The starting design is a nanobody modelled against a PRD domain-containing protein from Pasteurellaceae. It lies across a mostly helical surface, using framework residues as well as all three CDR loops. All structures and binding effects described here are computed, not measured in a laboratory.

Target: MQRFEILYQAKMIDKPVLHLISQLRQQLLQSGIDCKMSQVEMLLTHLAMALMRIRQNNIETVGLDAQSMQEIQSSEVYPQLLAYHHNMLALIQAEFPDLVIPESENSYLIANWYSLSLIRADCFKPIVLS

Starting nanobody: QVQLVESGGGLVQAGGSLRLSCAASGYLGNILDMGWYRQAPGKERELVAGIILAVGTAYYADSVKGRFTISRDNAKNTVYLQMNSLKPEDTAVYYCAAIDAYRPDRDYWGQGTQVTVSS

A model of the two together, with the target as the first chain:
């Protein structure tokens, strides 16, 4: 959390974004994903900066390329990846009810989940019920 | 667009010190922060220390607070990690990273430098 506190004090992110990052961090811990991991740090950082860009109407207009999106969508982890992504979108909607996430930014947020899944695939596979 | 080269790793006895360097080249205008990460065998790559470039403020993982100091030399585009009171648990490959403020596909990593702390 230290990085995000510094970004907040520097006015690079605001309090609602800081709160949302803290909530998502707790969700990841409850799912068994250690927030000390470099890929969790990257995911949270990119989310924080994306939310500030979107709210400031200064978005990335070119999203992830079609071949990269196809790789992600064809992955065996994609259903659970989408579950994590949709839970994150629900946190965003709760904090910012009127915010629309452009598809270009959405594609990069999905790419961050995919990068994490390459390291922790065990957390992105369906739970086997006995 | 950005290249990072780590140096300064090596073998050191417990209680000893090492200083790591990360020389950055290319355009740094979109880089949010630079920092050090480490990966021990069989473990995930984790944050060690970083600096937010716009304000020069450093932050540290709890496991290294008080022992490690991150700094930078803006004239040389170089980030340093001074590692004191080294422990065998600090043994890892240390990576320099630069995080893009906009896009995850533009984050940059160095090739890594090995730090080995003997007991």
């Amino acid at each position: 959390m230290q990085r995000f506190e510094i970004l907040y004090q520097a006015k690079m992110i605001d309090k609602p974004v800081l709160h949302l990052i803290s909530q998502l961090r707790q969700q990841l811990l409850q799912s068994g994903i250690d927030c000390k991991m470099s890929q969790v740090e990257m995911l949270l950082t990119h989310l924080a900066m994306a939310l500030m860009r979107i709210r400031q109407n200064n978005i990335e207009t070119v999203g992830l390329d079609a071949q990269s999106m196809q790789e992600i969508q064809s992955s065996e982890v994609y259903p659970q990846l989408l579950a994590y992504h949709h839970n994150m979108l629900a946190l965003i909607q709760a904090e910012f009810p009127d915010l629309v996430i452009p598809e270009s930014e959405n594609s990069y947020l999905i790419a961050n989940w995919y990068s994490l899944s390459l390291i922790r695939a065990d957390c992105f596979k369906p739970i086997v019920l006995s | 667009q950005v290249q990072l080269v780590e140096s300064g790793g090596g073998l050191v006895q417990a209680g000893g010190s090492l200083r790591l360097s990360c020389a950055a080249s290319g355009y740094l205008g979109n880089i949010l922060d630079m920092g050090w990460y480490r990966q021990a065998p069989g473990k995930e790559r984790e944050l060690v220390a970083g600096i937010i470039l716009a304000v020069g403020t450093a932050y540290y993982a709890d496991s290294v607070k008080g022992r490690f100091t991150i700094s930078r030399d803006n004239a040389k585009n170089t980030v340093y990690l001074q590692m004191n009171s080294l422990k065998p648990e600090d043994t890892a490959v240390y990576y320099c990273a630069a995080i893009d403020a906009y896009r995850p596909d533009r984050d940059y990593w160095g090739q890594g430098t090995q730090v080995t702390v003997s007991s």

Residues are numbered sequentially along each chain, not by an antibody scheme. The binder's CDR1 reaches target R3, L7 and M49, its CDR2 follows the target's first helix, and its CDR3 stretches from target M42 to N112. The binder's framework meets target K36 through S38. Each variant mutates the parent sequence, meaning the best nanobody so far, and is compared with it.

## Variant 1: A58I and P104D

Q: A58 in CDR2 grazes target I6, while P104 in CDR3 rests against target H46, Y108 and N112. Is the A58I/P104D variant predicted to bind more tightly or more loosely?

A: Far more loosely, with no reliable bound pose. Replacing a rigid, snugly placed proline with a charge may be costly, but A58I could also be responsible. The starting design remains the parent sequence.

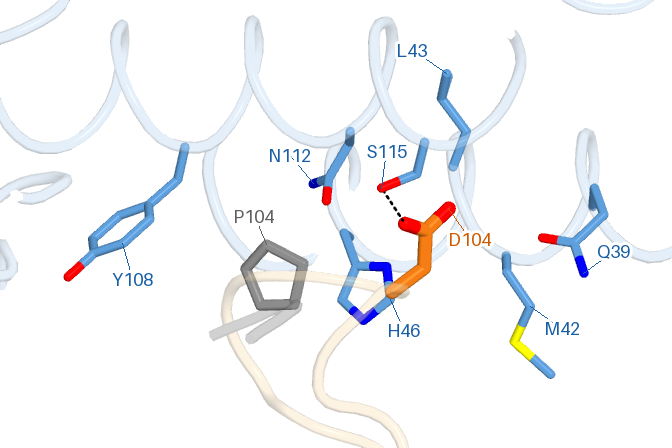
P104D near target H46, Y108 and N112, with the old side chain gray, the new one orange and target residues blue. Dashes in these pictures mark polar contacts in a single prediction; some don't hold up in repeat predictions, and the text doesn't count them.

## Variant 2: T57Y and D107L

Q: T57 in CDR2 touches target I6, and D107 in CDR3 lies against target H46 and hydrogen-bonds to it. Is T57Y with D107L expected to enhance or reduce affinity?

A: It is expected to reduce it greatly, and the model cannot place the binder with confidence. Leucine's side chain cannot hydrogen-bond, and tyrosine may crowd the helix. Neither mutation is kept.

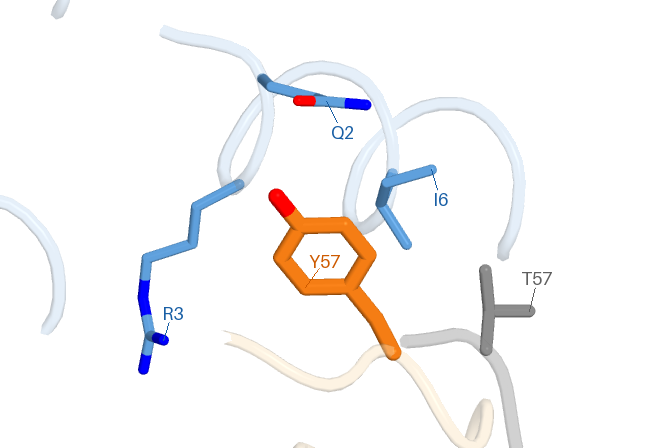
T57Y beside target Q2, R3 and I6.

## Variant 3: V55L and D107Q

Q: V55 in CDR2 sits against target A10, and D107 hydrogen-bonds to target H46. Is V55L with D107Q a predicted improvement?

A: No, a large step backward, and the pair is dropped. L55 adds contact with target M12, but Q107 leaves target H46 for M42, and binder Y102 loses its backbone bond to target R53. A loosened CDR3 may outweigh the extra packing.

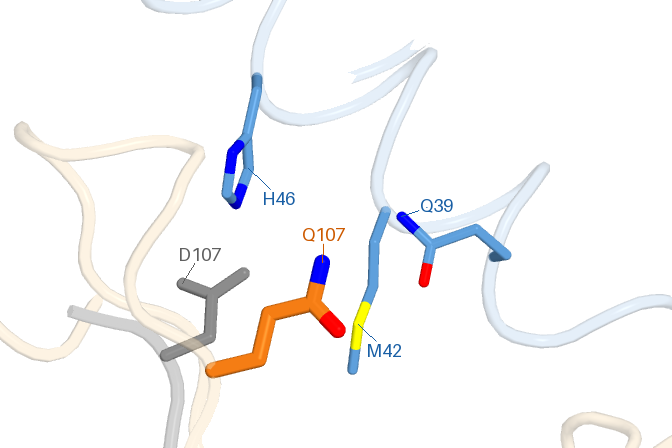
D107Q with target Q39, M42 and H46.

## Variant 4: D100S and Y102F

Q: In CDR3, D100 brushes target H46, while Y102 lies against target R53 and bonds to it through the backbone. Is the D100S/Y102F variant predicted to bind less well than the parent sequence?

A: Yes, less well, so it is set aside. S100 only skims the target. F102 touches target R53 and E60 but lacks the backbone bond, and framework bonds to target K36 and S38 are lost too. Either mutation may have shifted how the binder sits.

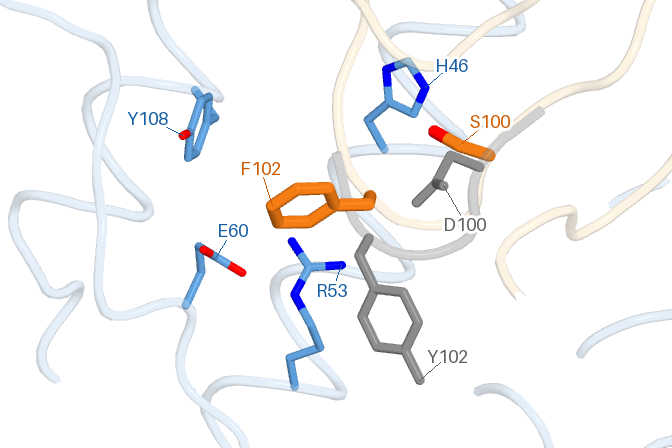
Y102F and D100S among target H46, R53, E60 and Y108.

## Variant 5: Y59F and A101K

Q: Y59 in CDR2 covers target Q2, R3 and I6 and hydrogen-bonds to R3. A101 in CDR3 makes a backbone bond to target R53. Could Y59F with A101K boost predicted binding?

A: Yes, it likely does, and this becomes the parent sequence. F59 keeps the packing without the hydrogen bond, suggesting that the ring matters more than the hydroxyl. K101 keeps the backbone bond and adds nothing evident. The contacts do not explain the gain or assign it to either mutation.

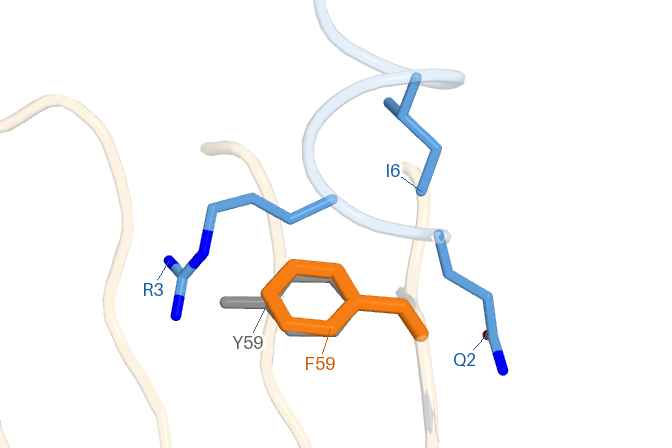
Y59F against target Q2, R3 and I6.

## Variant 6: D107Q

Q: D107 in CDR3 still hydrogen-bonds to target H46. With D107Q alone, is the modelled binding tighter or looser?

A: Much looser, so aspartate stays. Q107 again gives up target H46 and settles against M42. This mutation could therefore account for variant 3 by itself. A short, charged side chain seems to suit the histidine better than a longer, neutral one.

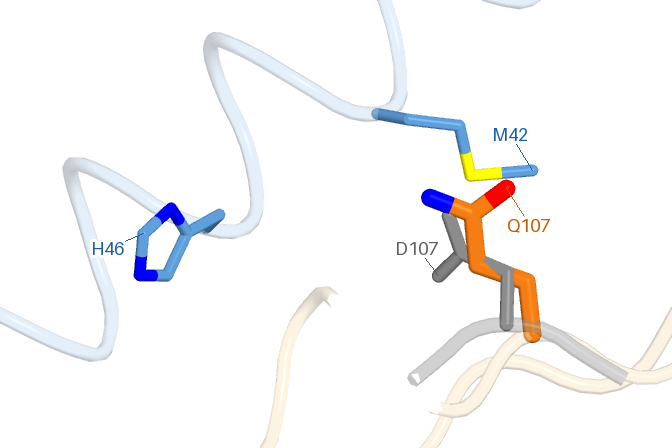
D107Q next to target M42 and H46.

## Variant 7: T57S and A97L

Q: T57 in CDR2 contacts target I6, and A97 at the base of CDR3 hardly reaches target M42. Should T57S with A97L be expected to raise or lower affinity?

A: It is expected to raise it, and both mutations join the parent sequence. S57 still touches target I6. L97 now presses on target M42, taking over from binder Y37 and I99, and I99 turns to target H46. A better hydrophobic fit around the methionine is plausible, though T57S may contribute.

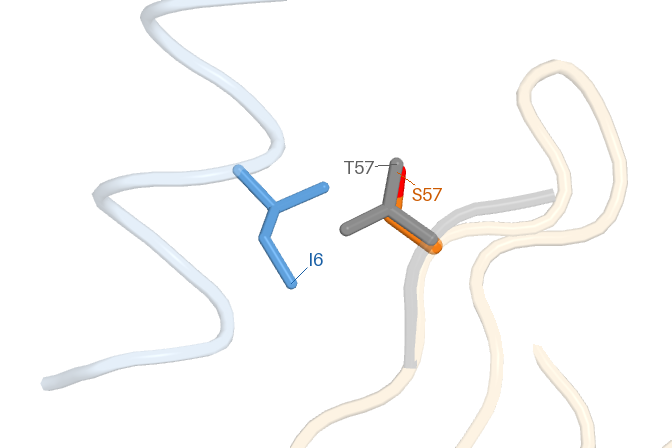
T57S beside target I6.

## Variant 8: D33E and R103K

Q: D33 in CDR1 forms a salt bridge with target R3. R103 in CDR3 lies against target E60 and Y108, hydrogen-bonding to the latter. Is D33E with R103K predicted to improve on the parent sequence?

A: No, it is far worse and is discarded. Both new residues keep the old contacts, and new salt bridges link K103 to target E60 and binder E44 to target R120. However, binder R45 and L47 lose their backbone pairing with target S38 and K36. Charge is conserved, so altered side-chain length or shape may be displacing the framework.

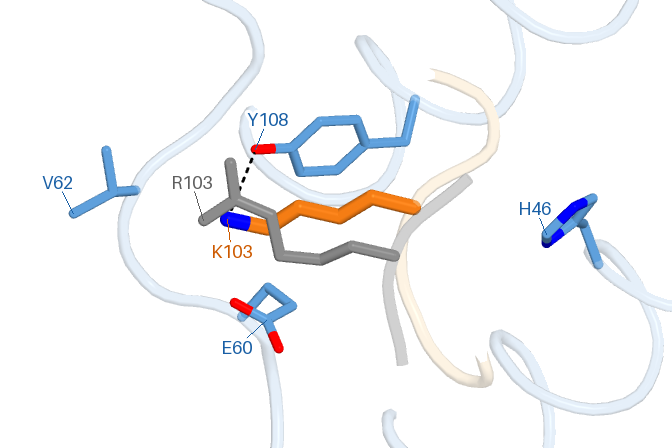
R103K with target H46, E60, V62 and Y108.

## Variant 9: M34I

Q: M34 in CDR1 has no lasting contact with the target. Does M34I weaken predicted binding?

A: No, it strengthens it, and I34 enters the parent sequence. Isoleucine makes no lasting contact either, so the interface offers no explanation. This position usually faces the nanobody core, where a branched side chain might steady CDR1.

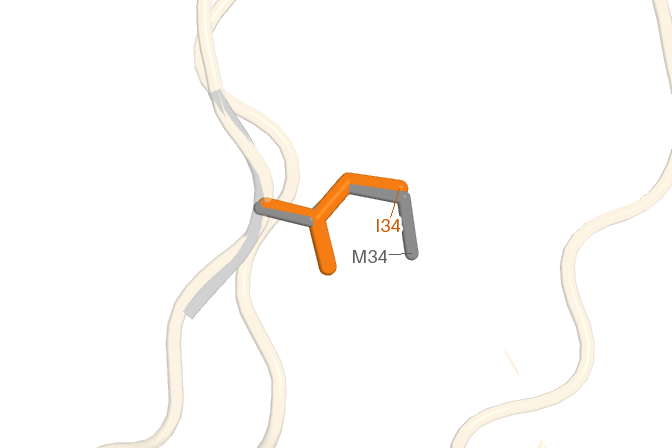
M34I, with no target residue close enough to be drawn.

## Variant 10: Y102V

Q: Y102 in CDR3 rests on target R53 and E60, with a backbone bond to R53. Could Y102V boost computed affinity?

A: No, it likely stays level, and tyrosine is retained. V102 preserves both contacts and the backbone bond, so an aromatic ring appears unnecessary here.

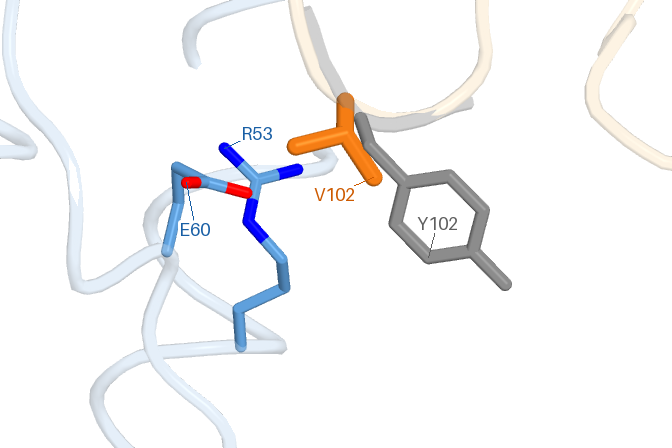
Y102V near target R53 and E60.

## Variant 11: F59Y and I99T

Q: F59 in CDR2 covers target Q2, R3 and I6, and I99 in CDR3 leans on target H46. Is the F59Y/I99T variant a tighter or looser binder in the model?

A: Far looser, and the parent sequence stands. Y59 regains its hydrogen bond to target R3, but the smaller, more polar T99 only grazes target T45 and H46. Lost packing at 99 is a likely cause, although the reversal at 59 may also cost something.

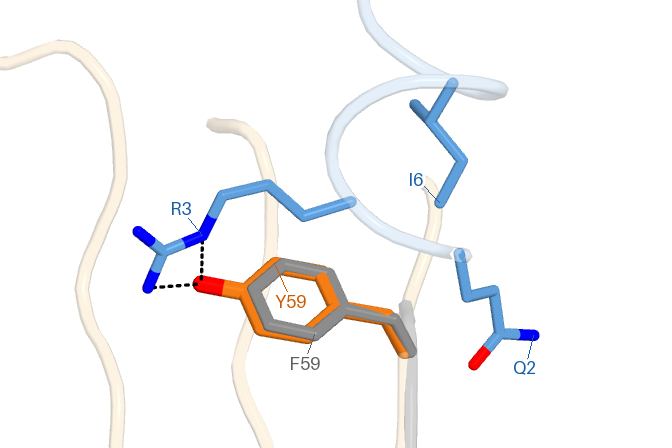
F59Y alongside target Q2, R3 and I6.

## Variant 12: I52V and V55I

Q: In CDR2, I52 contacts target I6 and L7, and V55 contacts target A10. Is I52V with V55I expected to enhance or reduce affinity?

A: Neither is expected, so the pair is not adopted. Both residues keep the same partners. This nonpolar patch seems to tolerate small exchanges between branched hydrophobic side chains.

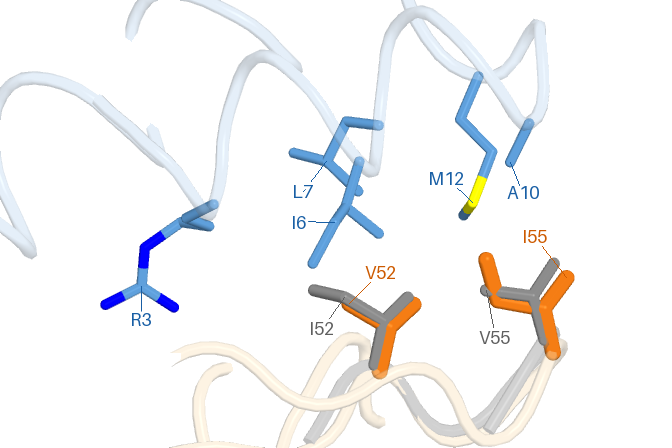
I52V and V55I along target I6, L7, A10 and M12.

## Variant 13: L32Y and Y102S

Q: L32 in CDR1 nestles against target L7 and M49, while Y102 in CDR3 touches target R53 and E60 and makes a backbone bond to R53. Is L32Y with Y102S a predicted improvement?

A: No, a step backward, and it is not kept. Y32 extends to target M12 and T45. S102 gains a hydrogen bond to target E60 but loses the backbone bond to R53. That loss, also seen in variant 4, may outweigh the added contacts, or Y32 may be too bulky.

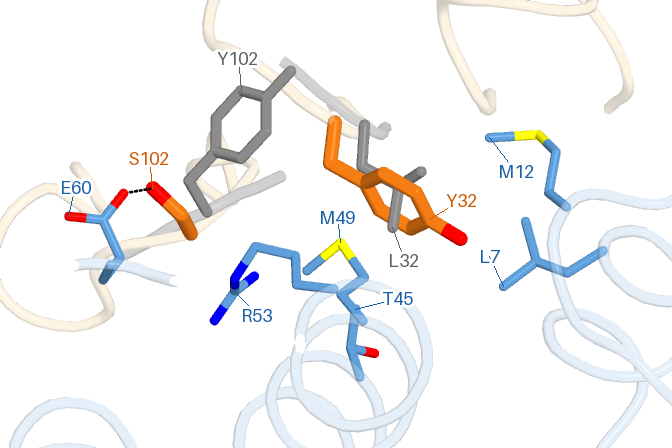
L32Y and Y102S with target L7, M12, T45, M49, R53 and E60.

## Variant 14: D33Y

Q: D33 in CDR1 pairs its charge with target R3. Is the D33Y variant predicted to bind less well?

A: Yes, much less well, so D33 stays. Y33 touches and hydrogen-bonds to target R3 but cannot form a salt bridge. Binder Y37 also loses its bond to that arginine, and binder R45 its backbone pairing with target S38. Together with variant 8, this suggests that shortness matters here as well as charge.

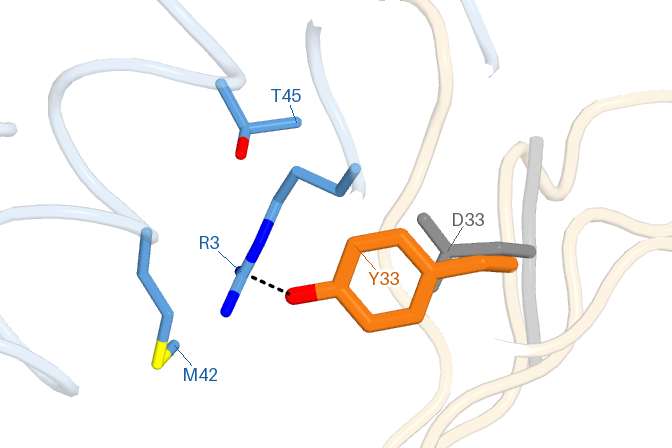
D33Y near target R3, M42 and T45.

## Variant 15: S57N and A58H

Q: In CDR2, S57 touches target I6 and A58 only skims it. Could S57N with A58H boost predicted binding?

A: No, binding likely stays level, and the parent sequence is unchanged. N57 still touches target I6 and H58 still skims it. These positions probably lie near enough to the interface edge to accept modest polar changes.

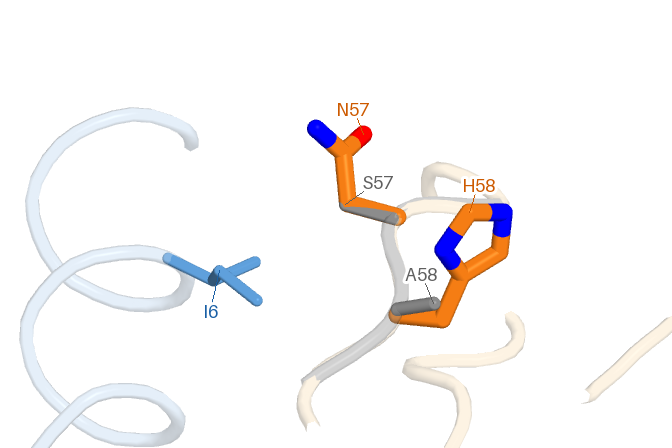
S57N and A58H beside target I6.

## Variant 16: F59G and D105E

Q: F59 in CDR2 spans target Q2, R3 and I6, while D105 in CDR3 brushes target Y108. Does F59G with D105E give tighter or looser predicted binding?

A: Far looser, and both are dropped. G59 retains only a faint contact with target I6, E105 remains peripheral, and the framework loses contacts with target K36, M37 and S38. Removing the ring is the likelier cause, though it is not tested alone.

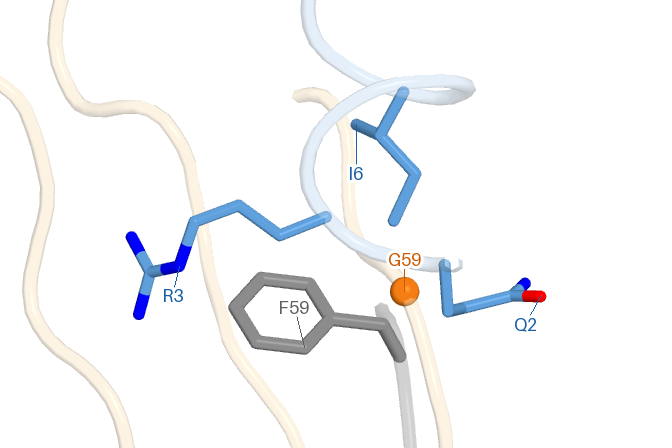
F59G with target Q2, R3 and I6.

## Variant 17: A54Y

Q: A54 in CDR2 now only just reaches target M12. Is A54Y expected to raise or lower affinity?

A: Neither is expected, and alanine remains. Y54 does settle against target M12, but covering this loop residue, which may be mobile, seems to add little.

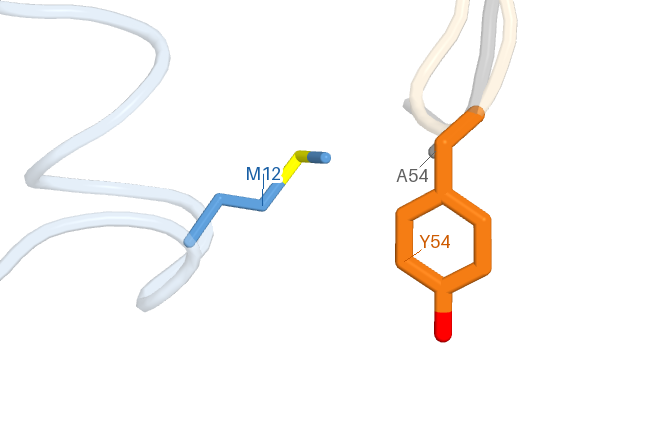
A54Y next to target M12.

## Variant 18: Y102W

Q: Y102 in CDR3 contacts target R53 and E60 and bonds to R53 through its backbone. Is Y102W predicted to improve on the parent sequence?

A: No, they are roughly equal, and tyrosine stays. W102 keeps those interactions and adds target N58. As with valine, the backbone bond seems to count for more than side-chain size.

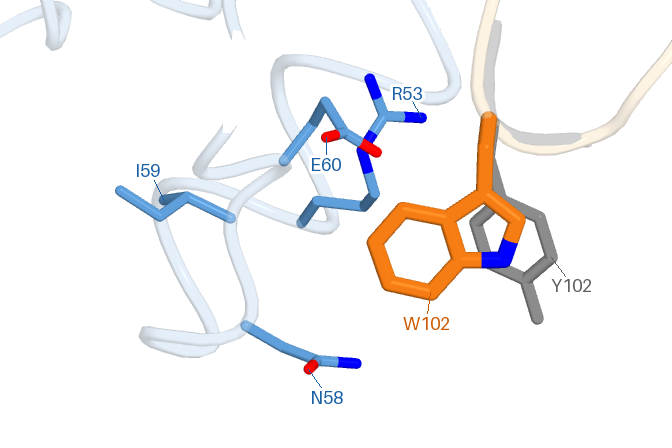
Y102W among target R53, N58, I59 and E60.

## What the predictions favor

The best design overall is variant 9, which carries M34I, T57S, Y59F, A97L and A101K. It has a confidently modelled interface and is predicted to bind far better than the starting design.

Final nanobody: QVQLVESGGGLVQAGGSLRLSCAASGYLGNILDIGWYRQAPGKERELVAGIILAVGSAFYADSVKGRFTISRDNAKNTVYLQMNSLKPEDTAVYYCLAIDKYRPDRDYWGQGTQVTVSS

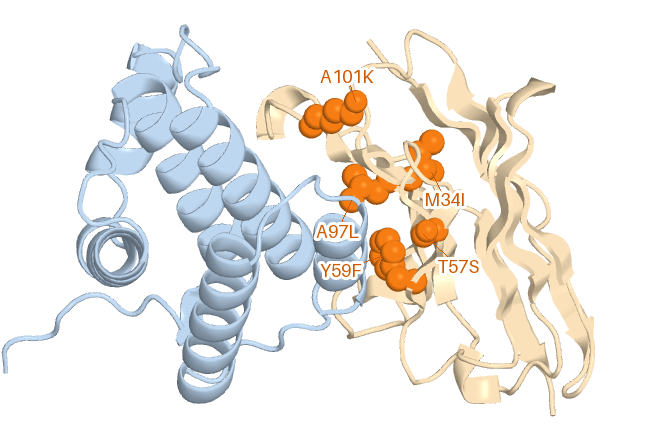
The final complex, with the target pale blue, the binder pale orange and side chains that differ from the start as orange spheres.

The predictions most clearly favor two aspartates on the binder: D33 facing target R3 and D107 facing target H46. They also favor nonpolar packing, with a ring at 59 over the target's first helix, L97 on target M42, and I99 and P104 against target H46, although this evidence comes from paired mutations. Away from the interface, isoleucine is preferred to methionine at 34.

Binder position 102 accepts valine, tyrosine or tryptophan, all of which keep the backbone bond to target R53. Positions 52, 54, 55, 57 and 58 allow some variation without predicted gain.

The changes to avoid are those that replace either key aspartate, strip away nonpolar packing, or disturb the backbone bonds to target K36, S38 and R53. In these models, extra contacts elsewhere do not make up for such losses.